# Side-chain requirements for a minibinder against beta-1,4-galactosyltransferase enhancer

This site on beta-1,4-galactosyltransferase enhancer, a protein from the Terrabacteria group, poses a mixed chemical problem. Nonpolar side chains on its strands lie beside lysine-bearing helical turns and loops with exposed backbone. A binder must cover the oily surface without depriving the neighbouring polar groups of partners.

The target sequence is: MVHKRKPRLCFVSSSGGHWEQLQKLLPLAEKYEGFFVTEKTQFETPRAKYFMKQTDLKDKFMVPKMIVNSARALVIWIKERPDFIITTGTMVAYPFYLLAVLFHKKFIFIETFGRANMPTEAGKKMEKHSDLFIVQWESQKKFYTKAIYGGCLY

The starting design, a helical minibinder of 68 residues, is: LQELYDREVRRIFAEGDAWRRRAEAEAGSEEELERVRKQKILMLLLHMFELHVRMRELAEAQAAAGHN

All structures and outcomes described here come from computational prediction and assessment of the interface, with nothing measured in the laboratory. Each mutant is compared with the baseline, the best design so far, and its mutations are carried forward only if it improves on that design. Mutated positions always belong to the binder.

## 1. Positions 42 and 45

The first mutant has tyrosine in place of Leu42 and isoleucine in place of Leu45. Both leucines lie on the binder's second helix against target Leu25 and Leu28, and Leu45 also reaches target Ile108. Should the binder carry both mutations, its predicted affinity will fall. No reliable bound arrangement emerges. Either the larger ring or isoleucine's branching near the backbone may disturb the fit.

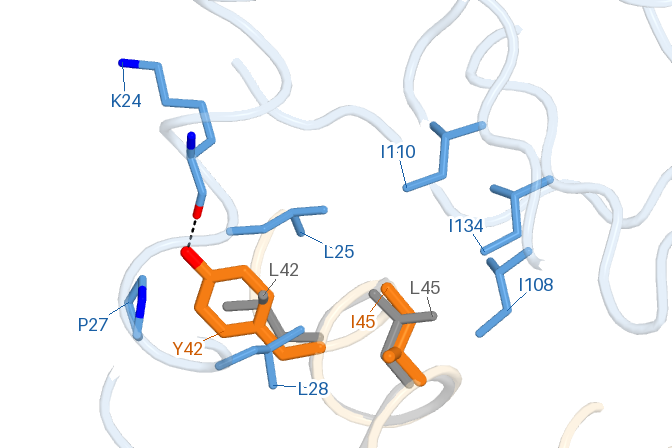
Tyrosine in place of Leu42 and isoleucine in place of Leu45, with old side chains gray, new ones orange and target residues, including Leu25, Leu28 and Ile108, blue. In every panel, a dashed line is a polar contact in that particular model; the text follows the consensus of the predictions, so the two can differ.

## 2. Position 49

This mutant has methionine in place of Phe49, whose ring sits among target Leu9, Leu28, Tyr32, Phe84 and Ile86. It is predicted to be a worse binder than the baseline. Its placement on the target is uncertain, but a flexible chain probably fills this nonpolar pocket less completely than a rigid ring.

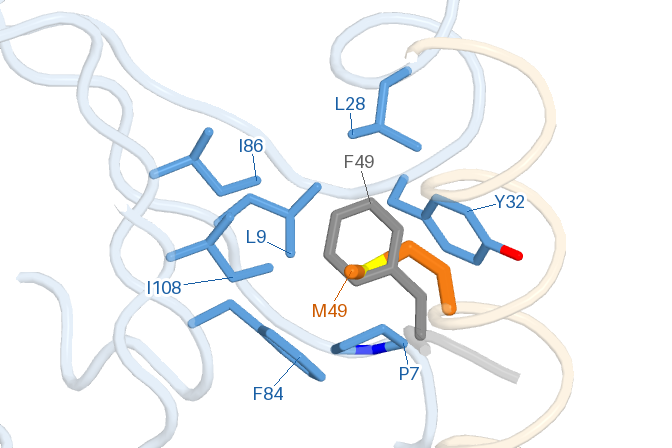
Methionine in place of Phe49, with target Leu9, Leu28, Tyr32 and Phe84.

## 3. Positions 42 and 53

Tyrosine in place of Leu42 returns, now with methionine in place of Val53, which touches target Pro7. In terms of predicted binding, the pair is neither a gain nor a loss. Tyr42 rests on target Pro27 and Leu28, while Met53 keeps the valine's contact. The apparent tolerance of tyrosine suggests that position 45 causes the first mutant's setback.

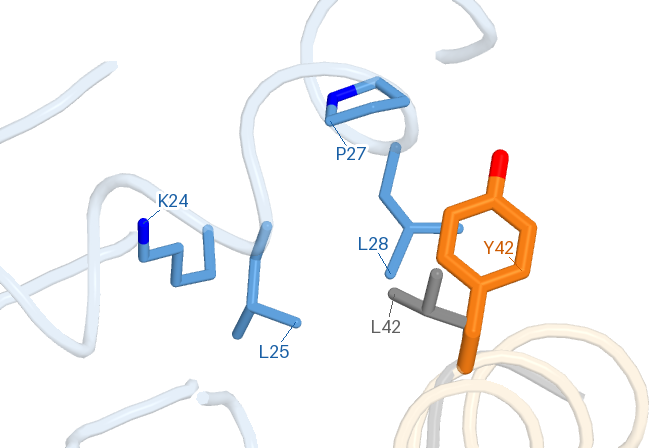
Tyrosine in place of Leu42, with target Leu25, Pro27 and Leu28.

## 4. Positions 13 and 34

Glutamate in place of Phe13 accompanies arginine in place of Glu34. Phe13, on the first helix, lies against target Leu132 and Ile148, while Glu34, on the second, grazes target Tyr154. With both mutations, affinity is expected to rise sharply, and this mutant becomes the baseline.

The new residues keep the same partners. Nearby, binder Arg37 gains a backbone hydrogen bond with target Cys152, and binder Lys38 loses contact with target Leu153. These small shifts do not readily explain so large a gain or assign it to either mutation.

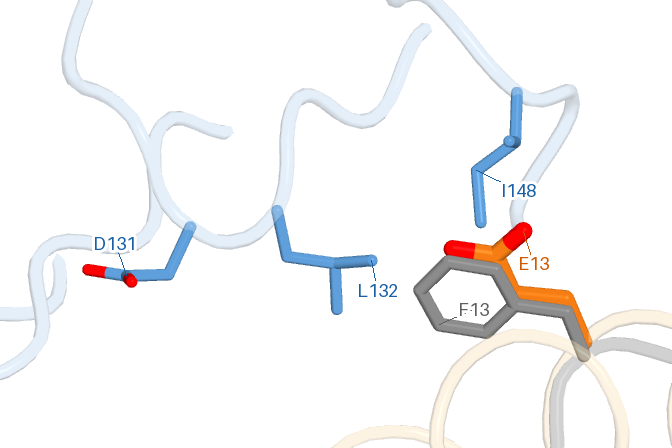
Glutamate in place of Phe13, with target Asp131, Leu132 and Ile148.

## 5. Positions 40 and 49

Here the binder has isoleucine in place of Lys40 and serine in place of the pocket residue Phe49. Lys40 hydrogen-bonds to the backbone of target Tyr149 and lies along target Gly150 and Gly151. The mutant is modelled as a far worse binder than the baseline, and no dependable complex results. Serine probably leaves the pocket underfilled, while isoleucine cannot supply lysine's hydrogen bond.

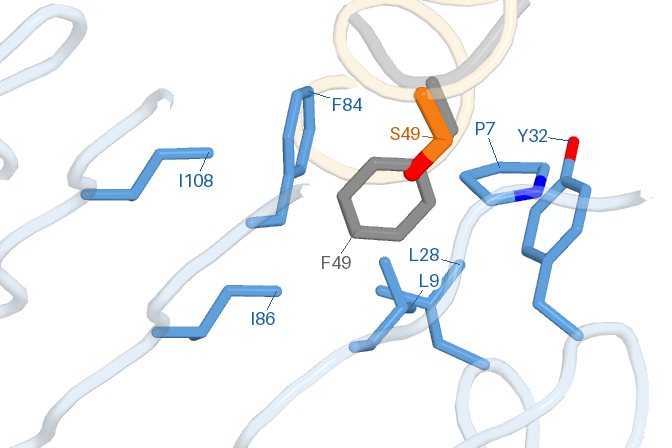
Serine in place of Phe49, with target Leu9, Tyr32, Phe84 and Ile86.

## 6. Position 46

The single mutation is glutamate in place of Leu46, which contacts target Lys31 and Tyr32. In terms of computed binding, it is an improvement, and it enters the baseline. Glu46 keeps both contacts and adds a salt bridge to target Lys31. Its methylene groups apparently preserve the packing while its carboxylate pairs with a charge that leucine cannot satisfy.

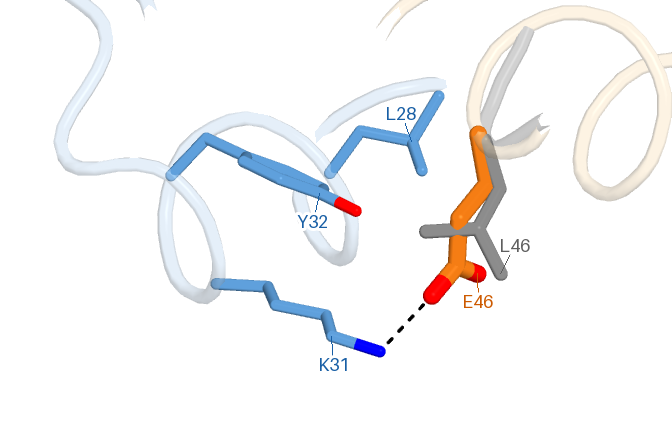
Glutamate in place of Leu46, with target Leu28, Lys31 and Tyr32.

## 7. Position 34

This mutant has aspartate in place of Arg34, which in the current baseline rests on target Tyr154. Should the binder carry it, predicted affinity will fall steeply. Asp34 only brushes the tyrosine, and binder Arg37 loses its backbone bond to target Cys152.

Because Tyr154 ends the target chain, repulsion from its terminal carboxylate is one possible cause. The result also suggests that exchanging an acid for arginine contributes to the fourth mutant's gain.

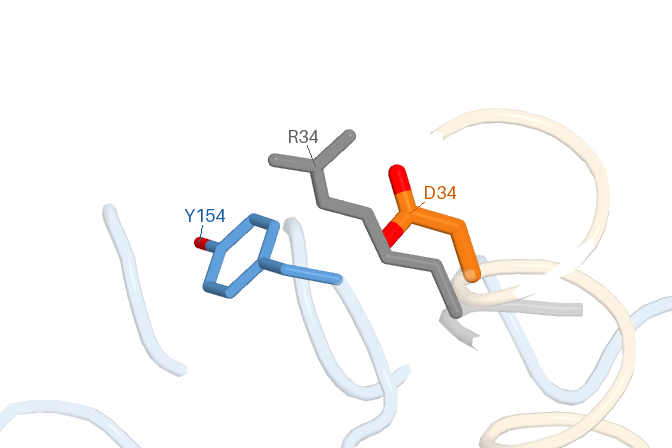
Aspartate in place of Arg34, with target Tyr154.

## 8. Positions 13 and 49

Isoleucine in place of Glu13, which now touches only target Ile148, is paired with methionine in place of Phe49 in the pocket. The mutant is predicted to be about as good a binder as the baseline. Ile13 adds contact with target Leu132, while Met49 reaches target Pro7 but misses Leu28 and Ile86. Since methionine alone is unfavorable in the second mutant, isoleucine may be offsetting its cost.

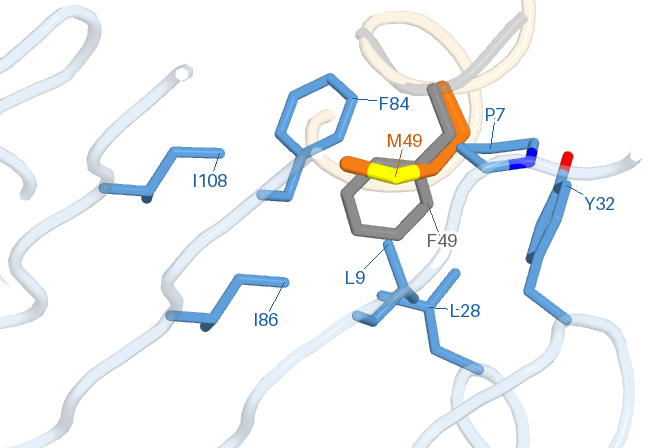
Methionine in place of Phe49, with target Pro7, Leu9, Tyr32 and Phe84.

## 9. Positions 13 and 42

Isoleucine in place of Glu13, beside target Ile148, now comes with aspartate in place of Leu42, which covers target Leu25 and Leu28. For predicted binding this is a step forward, and both mutations join the baseline.

Ile13 contacts target Leu132 and Ile148, whereas Asp42 scarcely meets the two target leucines. Binder Lys38 gains a hydrogen bond to the backbone of target Lys24 and regains target Leu153. Isoleucine plausibly suits its nonpolar neighbours, and aspartate may suit the nearby lysines, but their contributions are not separated.

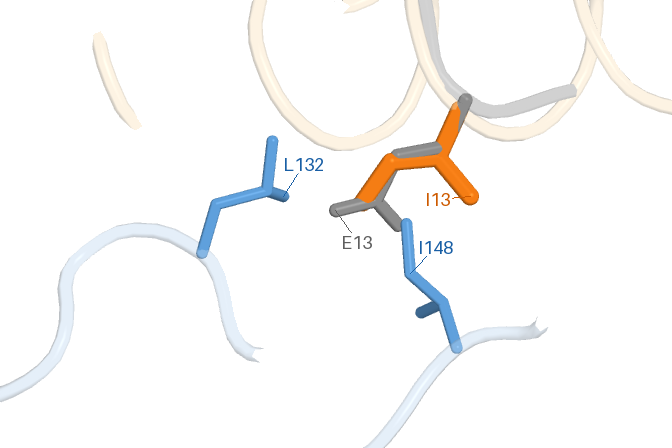
Isoleucine in place of Glu13, with target Leu132 and Ile148.

## 10. Position 53

The mutation is serine in place of Val53, which lightly touches target Arg5 and Pro7. Should the binder carry it, affinity is expected to hold steady. Ser53 contacts target Lys4 and hydrogen-bonds to the backbone of target Arg5. At this edge of the site, the new bond may simply replace one with water.

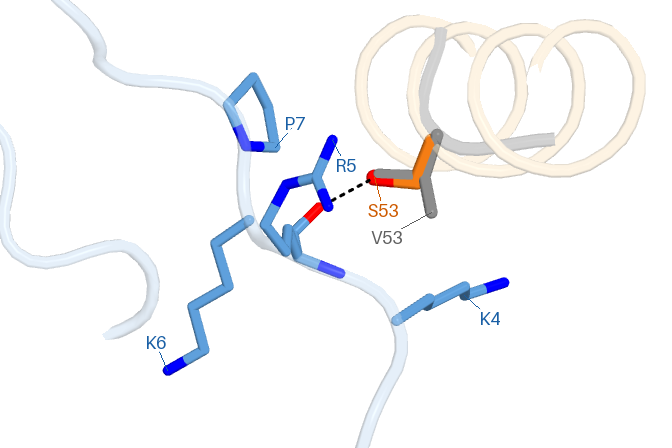
Serine in place of Val53, with target Lys4, Arg5 and Pro7.

## 11. Positions 41 and 48

This mutant has tryptophan in place of both Ile41 and Met48. Ile41 lies along the target loop from Gly150 to Leu153 and shares a backbone hydrogen bond with Gly150, while Met48 touches target Leu132. The mutant is computed to be a far worse binder than the baseline. It cannot be placed reliably, probably because one or both bulky rings keep the helix from seating.

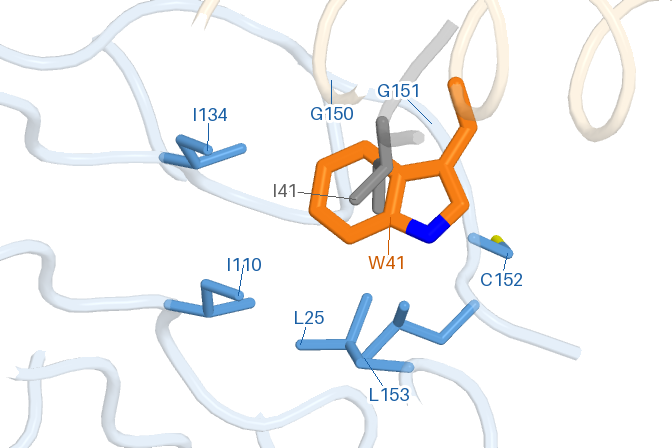
Tryptophan in place of Ile41, with target Ile134 and Gly150 through Leu153.

## 12. Positions 37 and 57

Alanine in place of Arg37 is combined with proline in place of Glu57. Arg37 lies on target Gly151 and Cys152, bonding to the latter through its backbone, and Glu57 skims target Val2, His3 and Lys4. In terms of predicted binding, this is a step backward.

Ala37 preserves the arginine's contacts, while Pro57 has no consistent partner. The contacts explain little, although proline, lacking an amide hydrogen, may disrupt the helix.

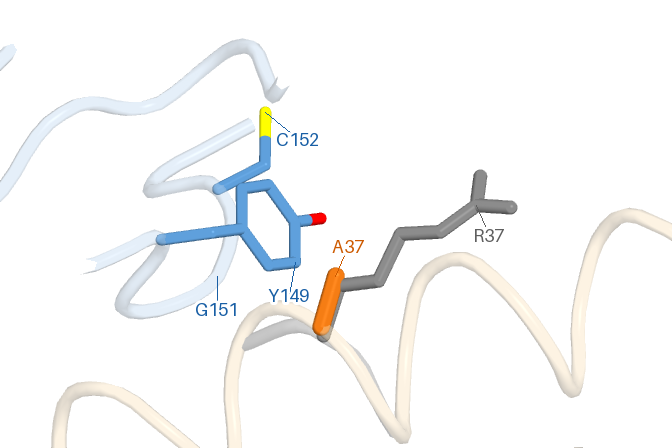
Alanine in place of Arg37, with target Tyr149, Gly151 and Cys152.

## 13. Positions 38 and 49

The mutations are glutamate in place of Lys38 and tyrosine in place of the pocket-filling Phe49. Lys38 hydrogen-bonds to the target backbone at Lys24 and Cys152 and touches target Leu153. With both changes, modelled affinity falls sharply.

Glu38 keeps only glancing contacts, and Tyr49 touches target Pro7, Leu9 and Tyr32 but loses Leu28, Phe84 and Ile86. Both the lost bonds and a hydroxyl in an oily pocket are plausible costs.

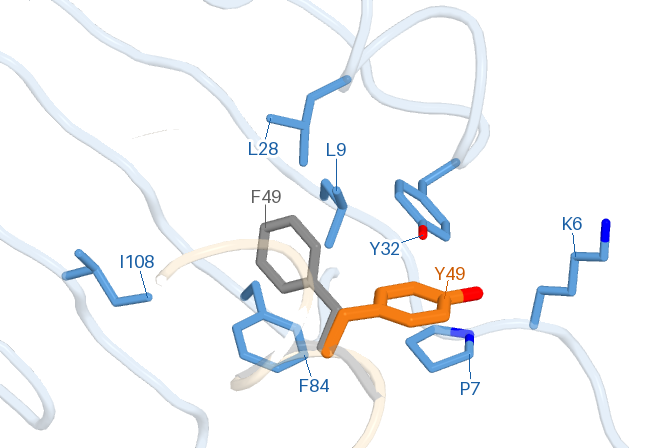
Tyrosine in place of Phe49, with target Pro7, Leu9, Tyr32 and Phe84.

## 14. Positions 46 and 50

Aspartate in place of Glu46 accompanies isoleucine in place of Glu50. Glu46 now touches target Leu28, pairs with target Lys31 and hydrogen-bonds to target Tyr32, which Glu50 only grazes. The mutant is predicted to bind about as well as the baseline. Asp46 retains the salt bridge and hydrogen bond, and Ile50 stays peripheral, suggesting that charge matters more than length at position 46.

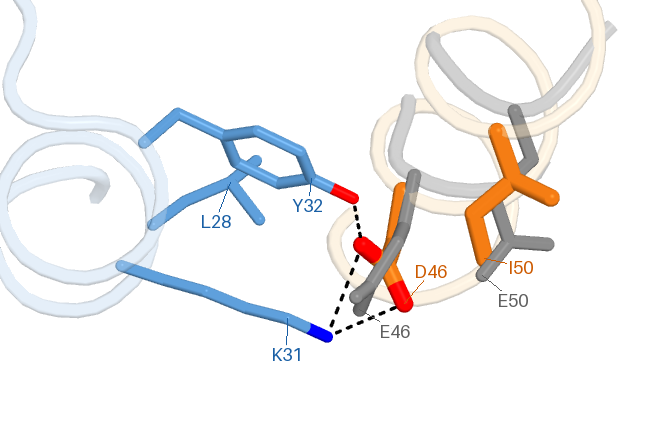
Aspartate in place of Glu46 and isoleucine in place of Glu50, with target Leu28, Lys31 and Tyr32.

## 15. Positions 37 and 40

This mutant has phenylalanine in place of Arg37 and valine in place of Lys40, two residues that together span target Tyr149 through Cys152. In terms of computed binding, it loses ground.

Phe37 keeps its packing without the backbone bond, and Val40 hardly reaches target Gly150. Binder Ile41 also loses its bond to that glycine, and binder Arg20 its salt bridge with target Glu138. The helix probably sits less snugly against the loop.

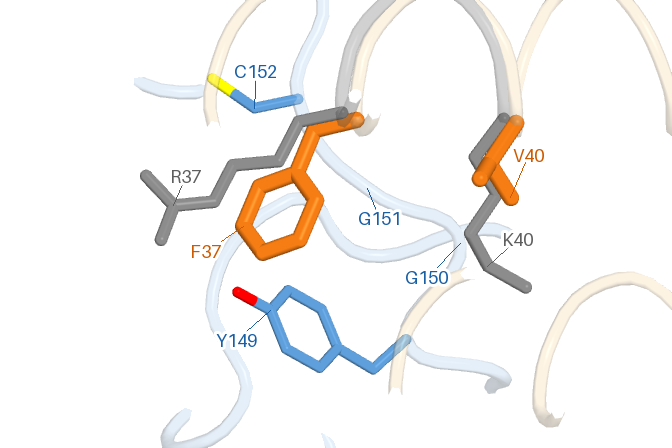
Phenylalanine in place of Arg37 and valine in place of Lys40, with target Tyr149 through Cys152.

## 16. Positions 50 and 57

Arginine stands in place of both Glu50 and Glu57, which respectively skim target Tyr32 and the target's amino-terminal loop. Should the binder carry both, its predicted affinity will stay about level. Arg50 approaches the like charge of target Lys31, and Arg57 finds no lasting contact. Both positions are probably exposed enough for water to soften the charge reversals.

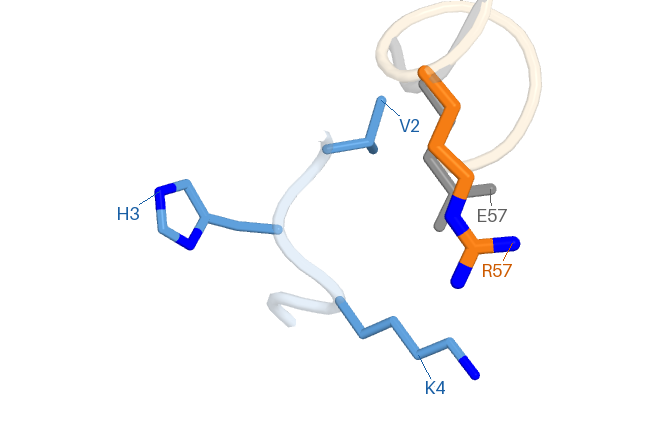
Arginine in place of Glu57, with target Val2, His3 and Lys4.

## 17. Positions 34 and 46

Serine in place of Arg34, now only lightly touching target Tyr154, comes with lysine in place of Glu46, the partner of target Lys31 and Tyr32. The mutant is expected to be a worse binder than the baseline.

Ser34 hydrogen-bonds to the backbone of target Tyr154, but Lys46 forfeits both of the glutamate's polar bonds and brings positive charge near target Lys31. Repulsion is a likely cause, though removing the arginine may also matter.

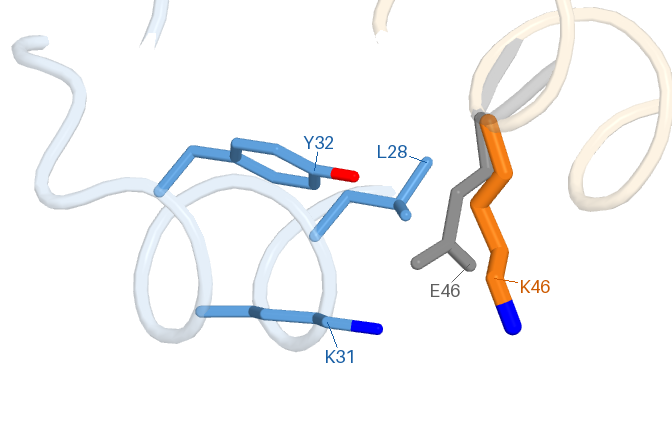
Lysine in place of Glu46, with target Leu28, Lys31 and Tyr32.

## 18. Positions 37 and 44

Here aspartate stands in place of both Arg37, beside target Gly151 and Cys152, and Leu44, which covers target Leu132 and Ile134. In terms of predicted binding, the pair is a step backward.

Asp37 still hydrogen-bonds to the backbone of target Cys152, but binder Lys38 no longer does, and Asp44 makes only faint contacts. Placing a carboxylate on a nonpolar patch probably accounts for part of the loss.

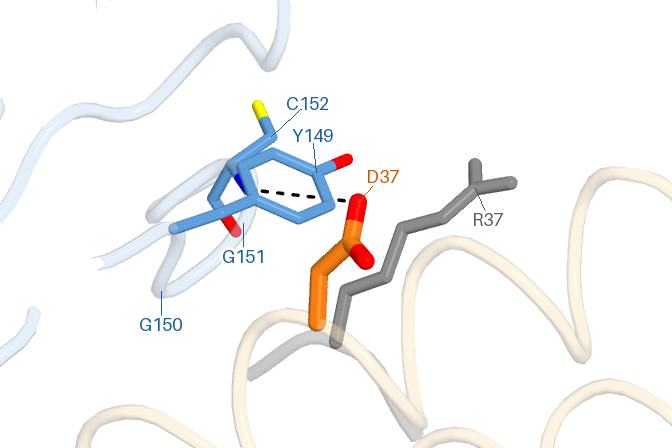
Aspartate in place of Arg37, with target Tyr149 through Cys152.

## What the target asks of a binder

The best design overall is the ninth mutant: LQELYDREVRRIIAEGDAWRRRAEAEAGSEEELRRVRKQKIDMLLEHMFELHVRMRELAEAQAAAGHN

Relative to the start, it has isoleucine in place of Phe13, arginine in place of Glu34, aspartate in place of Leu42 and glutamate in place of Leu46. Its predicted binding is far better, and its interface is modelled with confidence.

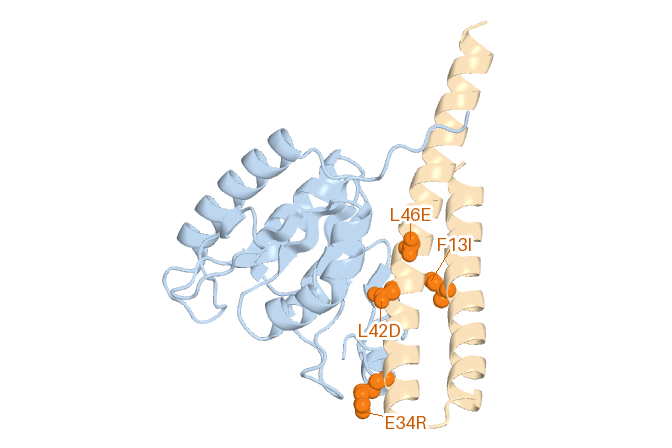
The final complex, with the target pale blue, the binder pale orange and side chains that differ from the start as orange spheres.

The predictions favor a nonpolar core on the binder's second helix. Phe49 fills the pocket around target Leu9 and Phe84, Leu45 meets target Leu25 and Leu28, and Ile41 lies along the target's carboxy-terminal loop. Binder Leu44 and Met48 join Ile13 from the first helix around target Leu132.

Around this core, they favor an acid at binder position 46, facing target Lys31, and arginine at position 34, near target Tyr154. They also favor retaining binder Arg37, Lys38 and Lys40 along the loop, together with the backbone hydrogen bonds to target Gly150 and Cys152. Binder positions 42, 50 and 53 appear permissive, and position 57 accepts either charge.

The clearest feature to avoid is an acid at position 34. Replacing Phe49 never improves predicted binding. Paired mutations argue, less directly, against tryptophans at 41 and 48, acids at 38 and 44, isoleucine at 45, positive charge at 46 and proline within the second helix.